A nanobody against a Lysobacter pro-phage family protein

The surface this nanobody covers is a helix near the target's N-terminus and a neighboring patch of strands and loop, where hydrophobic side chains lie among charged ones. The target is the ATP-binding sugar transporter from pro-phage family protein of Lysobacter, possibly just one domain of it. All structures and binding changes here come from computational modelling of the interface, and none is measured.

Target sequence: MTSPFENMDDVLFETLGVVARIERDGGHTVRSLIMVRDGVERLGEFQQVIGRARHVVARNSEWVFRRGDEVTLDGRTQSVETLVRDDGLINEAILHG

Starting nanobody: QVQLVESGGGLVQAGGSLRLSCAASGRTSSIYVMGWFRQAPGKERESVAAIVLINGITHYADSVKGRFTISRDNSKNTVYLQMNSLKPEDTAVYYCAALSLGNYNIFDRKMYWGQGTQVTVSS

Computed backbone of the complex, before any changes:
């Protein structure tokens, strides 16, 4: 059983994604196409911009992020700060470091 | 909202060709990917071809590579599926589909479908 979103999600990730190495607990690693969104505004209580962060998005069939996962792109490693969204098909996390 | 209208289906002999068209109207500026799906009797709907509208990159199912070509007319918000070397197993209802990205955010993606057009390939 395949939803049409999953088919189009594959097109999106194949087109817009970059290969990253994702590592958990020093042992579990995967290479997966993920989306990278740089400069995402962090909003405060009054909708003011208080900072900017890199977000990453993965297909749930490939990886569901959690705090402490290490994401390596182009030789730079950043850690997952928090998972911000998961709609059951794709998930988004904030990176720091 | 987005409306999709397909045309170009019909009956054709094996080895023949057809060209399908899909015209998009409505809020077309948010459409990121357009493509074609097909559903044969008794089978699940499957992807056939897709094109990313901003950069023209195309994707094809293995079963149609080398025979089908997807293309886009930027001035008309229309995509085409050129189907060559048709086989009886290509017989299906072909659906145009569009994926929109609201606010340039993959979590706001929405899928729109046309009504479908019948393609029948006789031996």
């Amino acid at each position: 059983m395949t939803s049409p979103f999953e088919n189009m999600d594959d097109v999106l990730f194949e087109t817009l994604g970059v290969v990253a190495r994702i590592e958990r607990d020093g042992g579990h690693t995967v290479r997966s196409l993920i989306m990278v969104r740089d400069g995402v505004e962090r909003l405060g209580e009054f909708q003011q911009v208080i900072g900017r962060a890199r977000h990453v998005v993965a297909r749930n069939s490939e990886w569901v992020f959690r705090r402490g996962d290490e994401v390596t792109l182009d030789g730079r490693t950043q850690s997952v700060e928090t998972l911000v969204r998961d709609d059951g098909l794709i998930n988004e996390a904030i990176l720091h470091g | 909202q987005v409306q999709l209208v397909e045309s170009g289906g019909g009956l054709v002999q094996a080895g023949g060709s057809l060209r399908l068209s899909c015209a998009a109207s409505g809020r077309t500026s948010s459409i990121y990917v357009m493509g074609w799906f097909r559903q044969a009797p008794g089978k699940e709907r499957e992807s056939v071809a897709a094109i990313v509208l901003i950069n023209g990159i195309t994707h094809y199912a293995d079963s149609v590579k080398g025979r089908f070509t997807i293309s886009r007319d930027n001035s008309k918000n229309t995509v085409y599926l050129q189907m060559n070397s048709l086989k009886p197993e290509d017989t299906a209802v072909y659906y145009c589909a569009a994926l929109s990205l609201g606010n340039y955010n993959i979590f706001d993606r929405k899928m729109y479908w046309g009504q479908g057009t019948q393609v029948t390939v006789s031996s």

Numbering runs sequentially along each chain, without an antibody scheme. At the start, the binder's Y32 and V33 in CDR1, V52 and H59 in CDR2, and several framework residues lie along the target helix, which spans P4 to L16. CDR3 meets that helix through L99 and M111, and reaches the strands through I106, F107 and R109. Each candidate is compared with the baseline, the best design up to that point. Swaps always refer to the binder.

The first candidate combines N55L in CDR2 with F107W and R109K in CDR3. What it does to predicted binding is essentially nothing. The pose shifts, and W107 gains a hydrogen bond to the target's E92 while losing V57 and N91. K109 keeps the salt bridge to the target's D9 and meets M8, but gives up D87, F5 and I90. Position 55 only grazes the helix either way. Gains and losses may cancel, and the starting design stays the baseline.

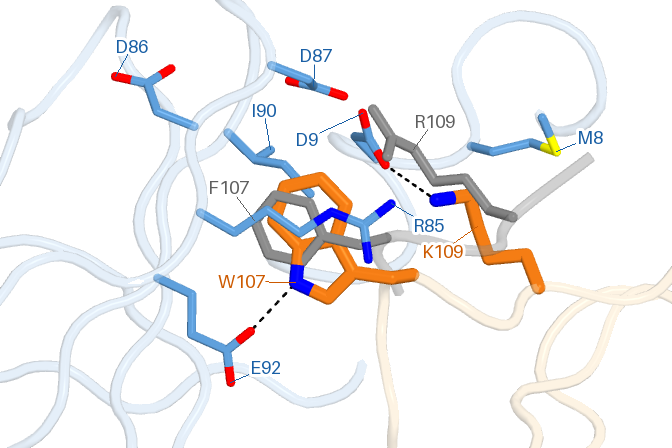
F107W and R109K near the target's D9, D87 and E92, with old side chains gray, new ones orange and target residues blue. The close-ups each come from a single predicted structure, whose polar contacts are dashed; the text follows the consensus of the predictions, so the two can differ.

Should V52Q and R109I be adopted, the model has the target held more weakly. The candidate has no reliable pose, so only the old contacts offer clues. V52 rests on the target's T15, while R109 packs against F5 and I90 and forms salt bridges with D9 and D87. Isoleucine cannot pair with those acids, a plausible cost.

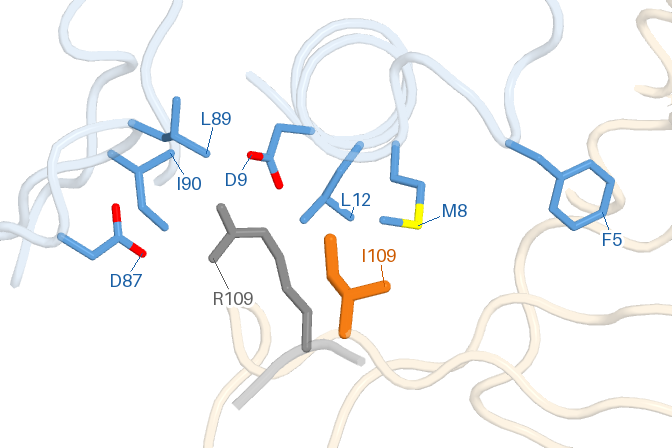
R109I with the target's F5, D9, D87 and I90.

V52F, L99H and K110L together are expected to lower affinity sharply. Again the binder cannot be placed with confidence. Histidine brings polarity where L99 lies against the target's hydrophobic F5, M8 and L12, and phenylalanine may crowd T15. K110 only brushes the target's F5. The effects cannot be separated.

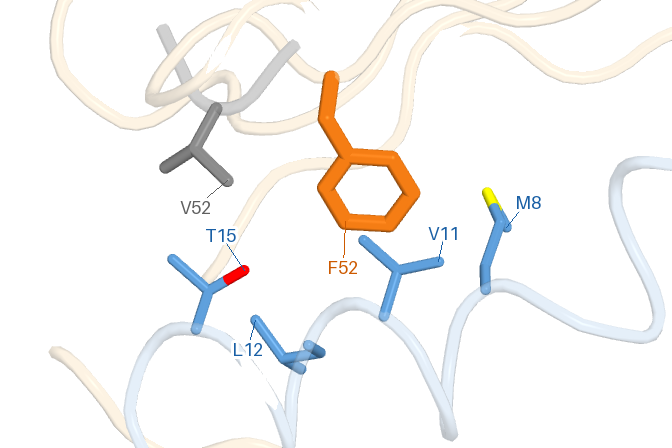
V52F with the target's V11, L12 and T15.

What A97T with R109F does to modelled binding is reduce it greatly. No dependable pose emerges. A97, at the base of CDR3, has only a faint contact with the target's M8, so the likelier cause is the missing positive charge beside D9 and D87, which an aromatic ring cannot supply.

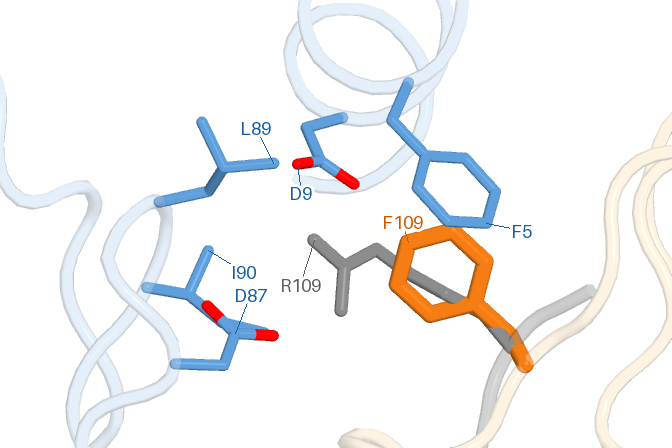
R109F, laid onto the earlier pose, with the target's F5, D9 and D87.

With L101I, N105H and R109T, all in CDR3, the target is predicted to be held less tightly. The placement is uncertain here too. In the baseline, L101 just reaches the target's L12, and N105 skims R37 and R85. Suspicion falls on the short, neutral threonine replacing the arginine, though nothing isolates it.

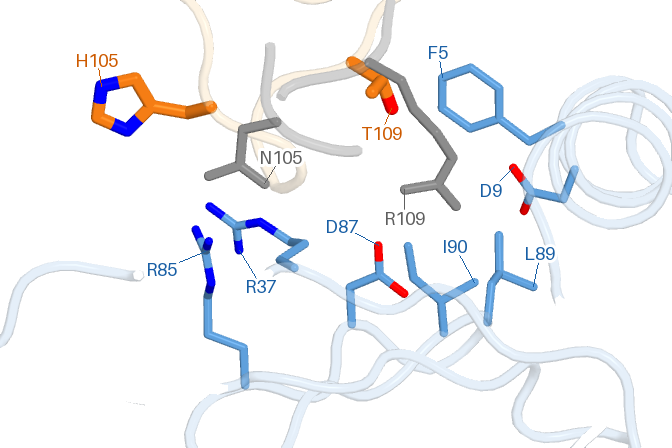
R109T and N105H, laid onto the earlier pose, with the target's D9, R37, R85 and D87.

H59L, F107Q and R109G are expected to cost a great deal of affinity. With no trustworthy pose, the explanation rests on what is removed: H59's hydrogen bond to the target's T15, the F107 ring that lies across V57, R85, I90 and their neighbors, and the salt bridges of R109. The starting design remains the baseline.

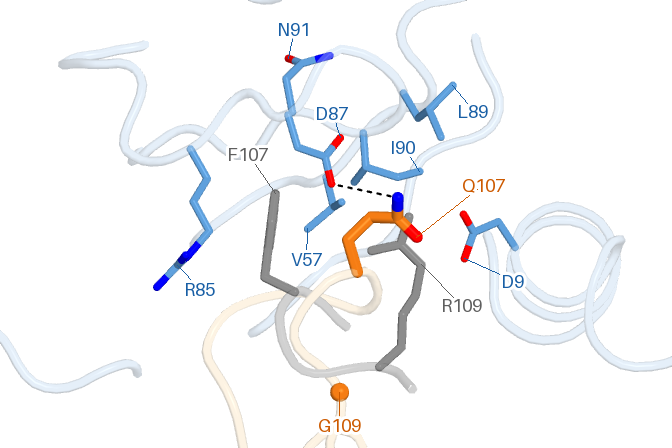
F107Q and R109G with the target's D9, V57, R85, D87 and I90.

What Y104G in CDR3 does to predicted binding is improve it. Neither tyrosine nor glycine makes a lasting contact with the target, so direct contacts do not explain this. Glycine may let the loop bend more comfortably. Elsewhere, framework S47 moves from the target's N7 to F5 and E6, hydrogen bonding to the F5 backbone, while the binder's L99 and R109 lose F5. This candidate becomes the baseline.

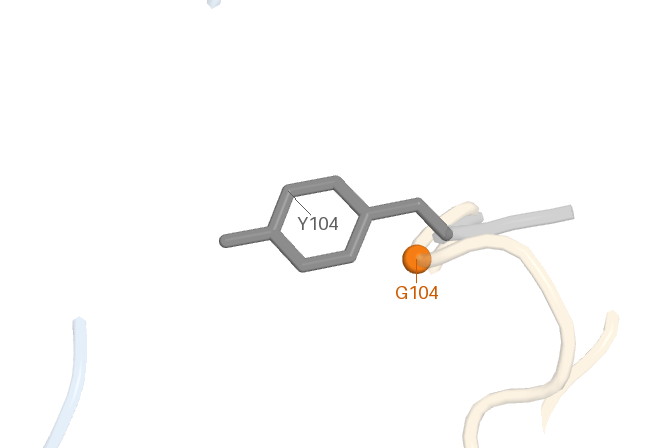
Y104G, with no target residue close enough to draw.

Should V52A and M111L be added, the computed hold on the target tightens. V52 by now only grazes the target's V11 and T15, whereas A52 packs against T15. L111 covers the target's P4, F5 and M8, where methionine in this baseline reaches only M8. The binder's V33 gains L12 and its F37 gains P4, while S47 returns to N7. The pair seems to seat the helix more snugly, and both swaps carry forward.

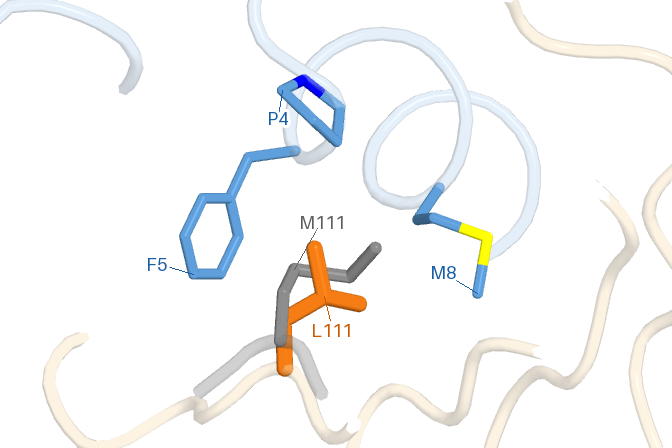
M111L with the target's P4, F5 and M8.

I57R in CDR2 with R109Y is expected to lower affinity considerably. The binder's R57 makes hydrogen bonds to the target backbone at E14 and G17, but Y109 loses the salt bridges and packs only on M8. The pose shifts, taking the binder's V33 off M8 and V11. The new hydrogen bonds apparently cannot make up for these losses.

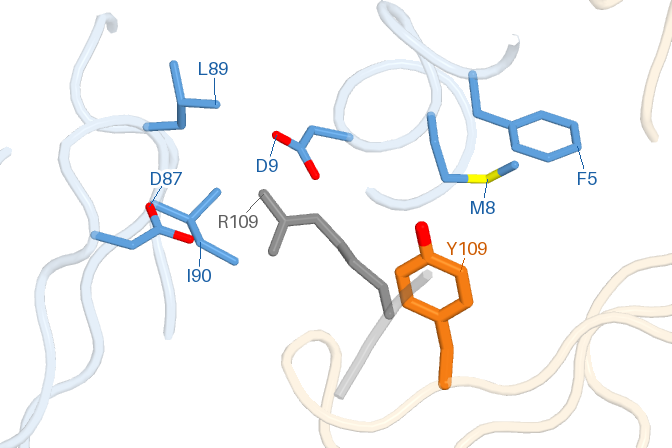
R109Y with the target's M8, D9 and D87.

The effect of L99V alone on modelled binding is a large reduction. Valine still meets the target's F5 and M8 but falls short of L12, and the binder's L111 loses M8. One carbon less seems enough to loosen this hydrophobic cluster, so reach appears to matter as well as nonpolar character.

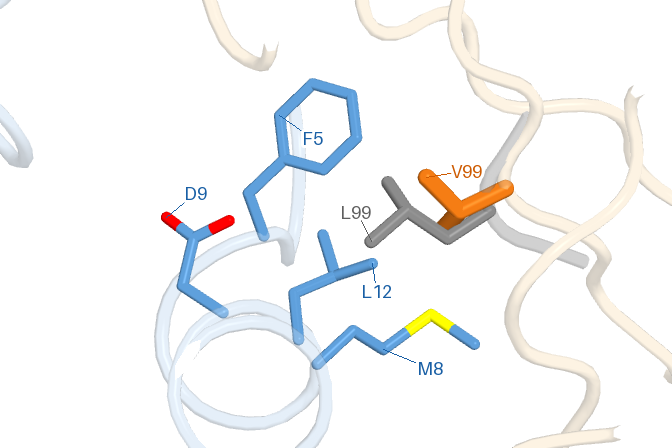
L99V with the target's F5, M8 and L12.

Should G35N be adopted in CDR1, the target is predicted to be held more weakly. Asparagine packs against the target's M8, which glycine hardly reaches. The binder's A50 and A97 also gain contacts, while its I57 loses the target's E14. Added contact does not help here, perhaps because a polar amide is buried beside methionine.

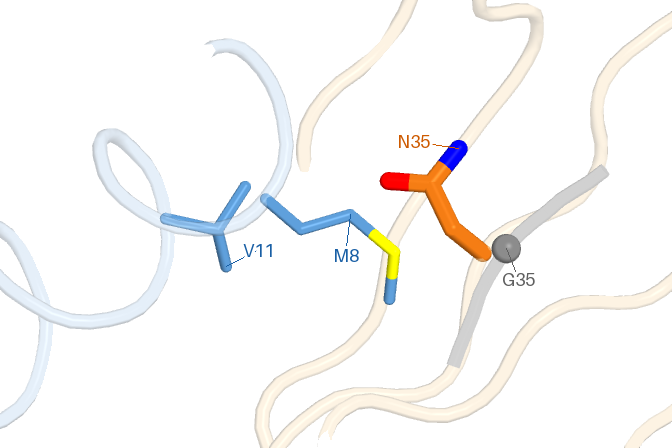
G35N with the target's M8 and V11.

I106Y and L111K are expected to weaken affinity markedly. I106 sits between the target's helix and strands, against L12, F13, M35, V57 and I90. Tyrosine keeps only M35 and turns toward R37, suggesting a poor fit for that pocket. K111 retains the target's F5 but loses P4 and M8, bringing a charge to a nonpolar spot. The baseline stands.

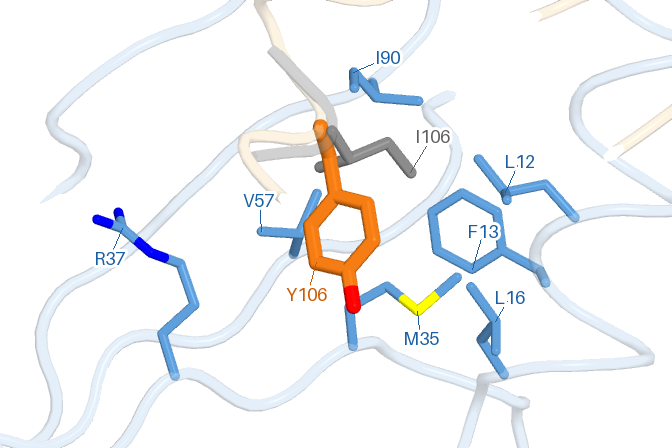
I106Y with the target's L12, F13, M35, R37 and I90.

What Y32G, A52S and N105D do to predicted binding is strengthen it. S52 keeps the packing on the target's T15 and adds a hydrogen bond to it, and D105 turns a glancing contact with R85 into a salt bridge. G32 gives up tyrosine's contacts with the target's L12 and L16, while the binder's I54 gains T15. The polar pairings plausibly help, but no swap can take individual credit. All three enter the baseline.

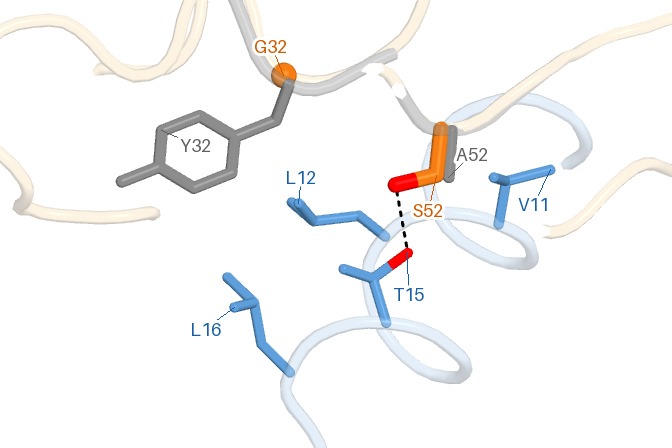
A52S and Y32G with the target's L12, T15 and L16.

If S52E and I54T go into CDR2, the modelled hold becomes far weaker. Glutamate loses the hydrogen bond to the target's T15 and merely brushes L16, while T54 loses isoleucine's packing on both. The pose shifts, and the binder's V33 and F37 shed helix contacts. A long, charged side chain may not fit where serine does.

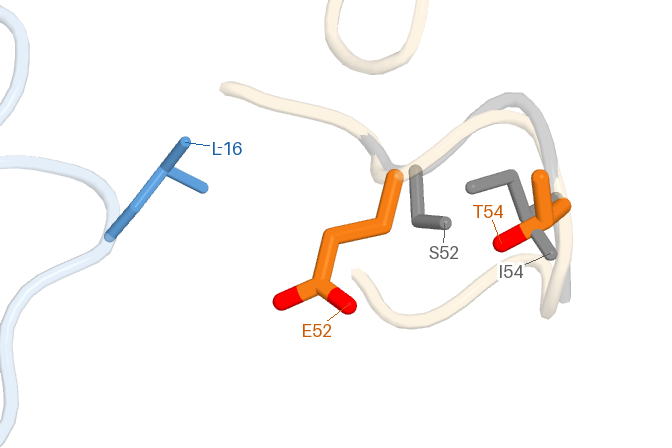
S52E and I54T with the target's L16, the old binder laid onto the new pose.

L99I, F107M and L111Y are expected to reduce affinity steeply. M107 preserves most of phenylalanine's contacts, missing the target's D87. I99 keeps only M8, and Y111 trades P4 and M8 for a hydrogen bond to D9, against which the binder's R109 no longer packs. As with valine, branching close to the backbone may leave position 99 short of its partners.

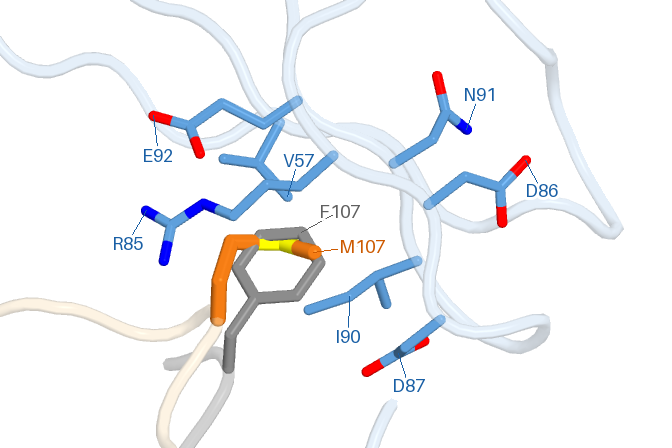
F107M with the target's V57, R85, D87 and I90.

What G35I, N55F and L101Y do to computed binding is reduce it substantially. Each larger side chain finds a partner: I35 meets the target's V11, F55 moves from T15 to L16, and Y101 adds L16 to L12. Yet the pose shifts, and the binder's V33 exchanges M8, V11 and L12 for L16. The added bulk probably displaces the helix.

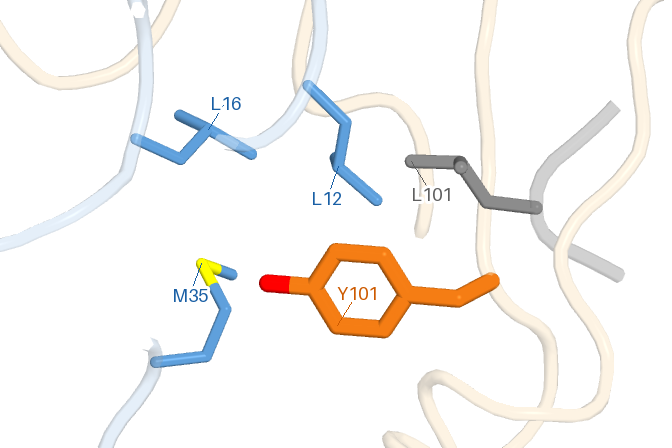
L101Y with the target's L12, L16 and M35.

Should V33T and F107A be adopted, the target is predicted to be held much more weakly. A107 retains only the target's R85, leaving the strand patch largely uncovered, and T33 loses L12. The binder's D105 also loses its salt bridge, S52 its packing on T15, and L99 its contact with L12. The missing ring is a likely cause, though threonine's polarity may contribute.

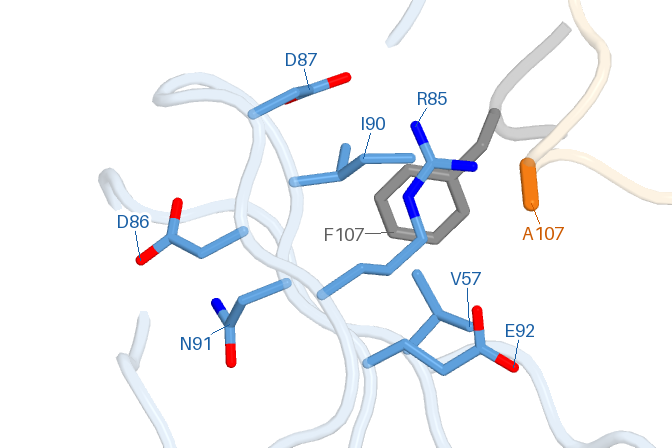
F107A with the target's V57, R85, I90 and E92.

The best design is therefore the baseline formed on adding Y32G, A52S and N105D. Relative to the start it carries Y32G, V52S, Y104G, N105D and M111L. Its interface is modelled with confidence, and its predicted binding is far better.

Final nanobody: QVQLVESGGGLVQAGGSLRLSCAASGRTSSIGVMGWFRQAPGKERESVAAISLINGITHYADSVKGRFTISRDNSKNTVYLQMNSLKPEDTAVYYCAALSLGNGDIFDRKLYWGQGTQVTVSS

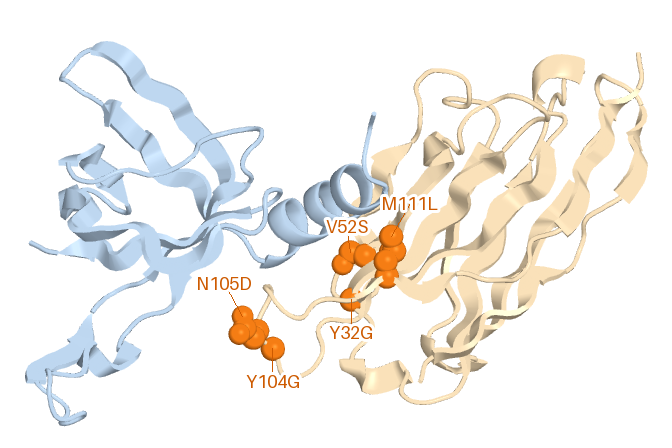
The whole final complex, target pale blue and binder pale orange, with side chains that differ from the start as orange spheres.

For this target, the predictions favor close hydrophobic packing on the helix face of P4, F5, M8, V11 and L12, supplied by the binder's V33, L99 and L111. They favor isoleucine at binder position 106, between helix and strands, and a large aromatic at 107 over the target's R85, I90 and E92. Around this core they favor matched polar partners: a positive residue at 109 for the target's D9 and D87, aspartate at 105 for R85, and a small residue at 52, ideally serine, for T15. Glycine suits binder positions 35 and 104.

The predictions argue against shortening L99, filling position 35, placing long or bulky residues at 52, putting charge or bulk into the hydrophobic core, and removing the charge at 109. Only the preferences at 35, 99 and 104 rest on single swaps, and the others are inferred from combinations.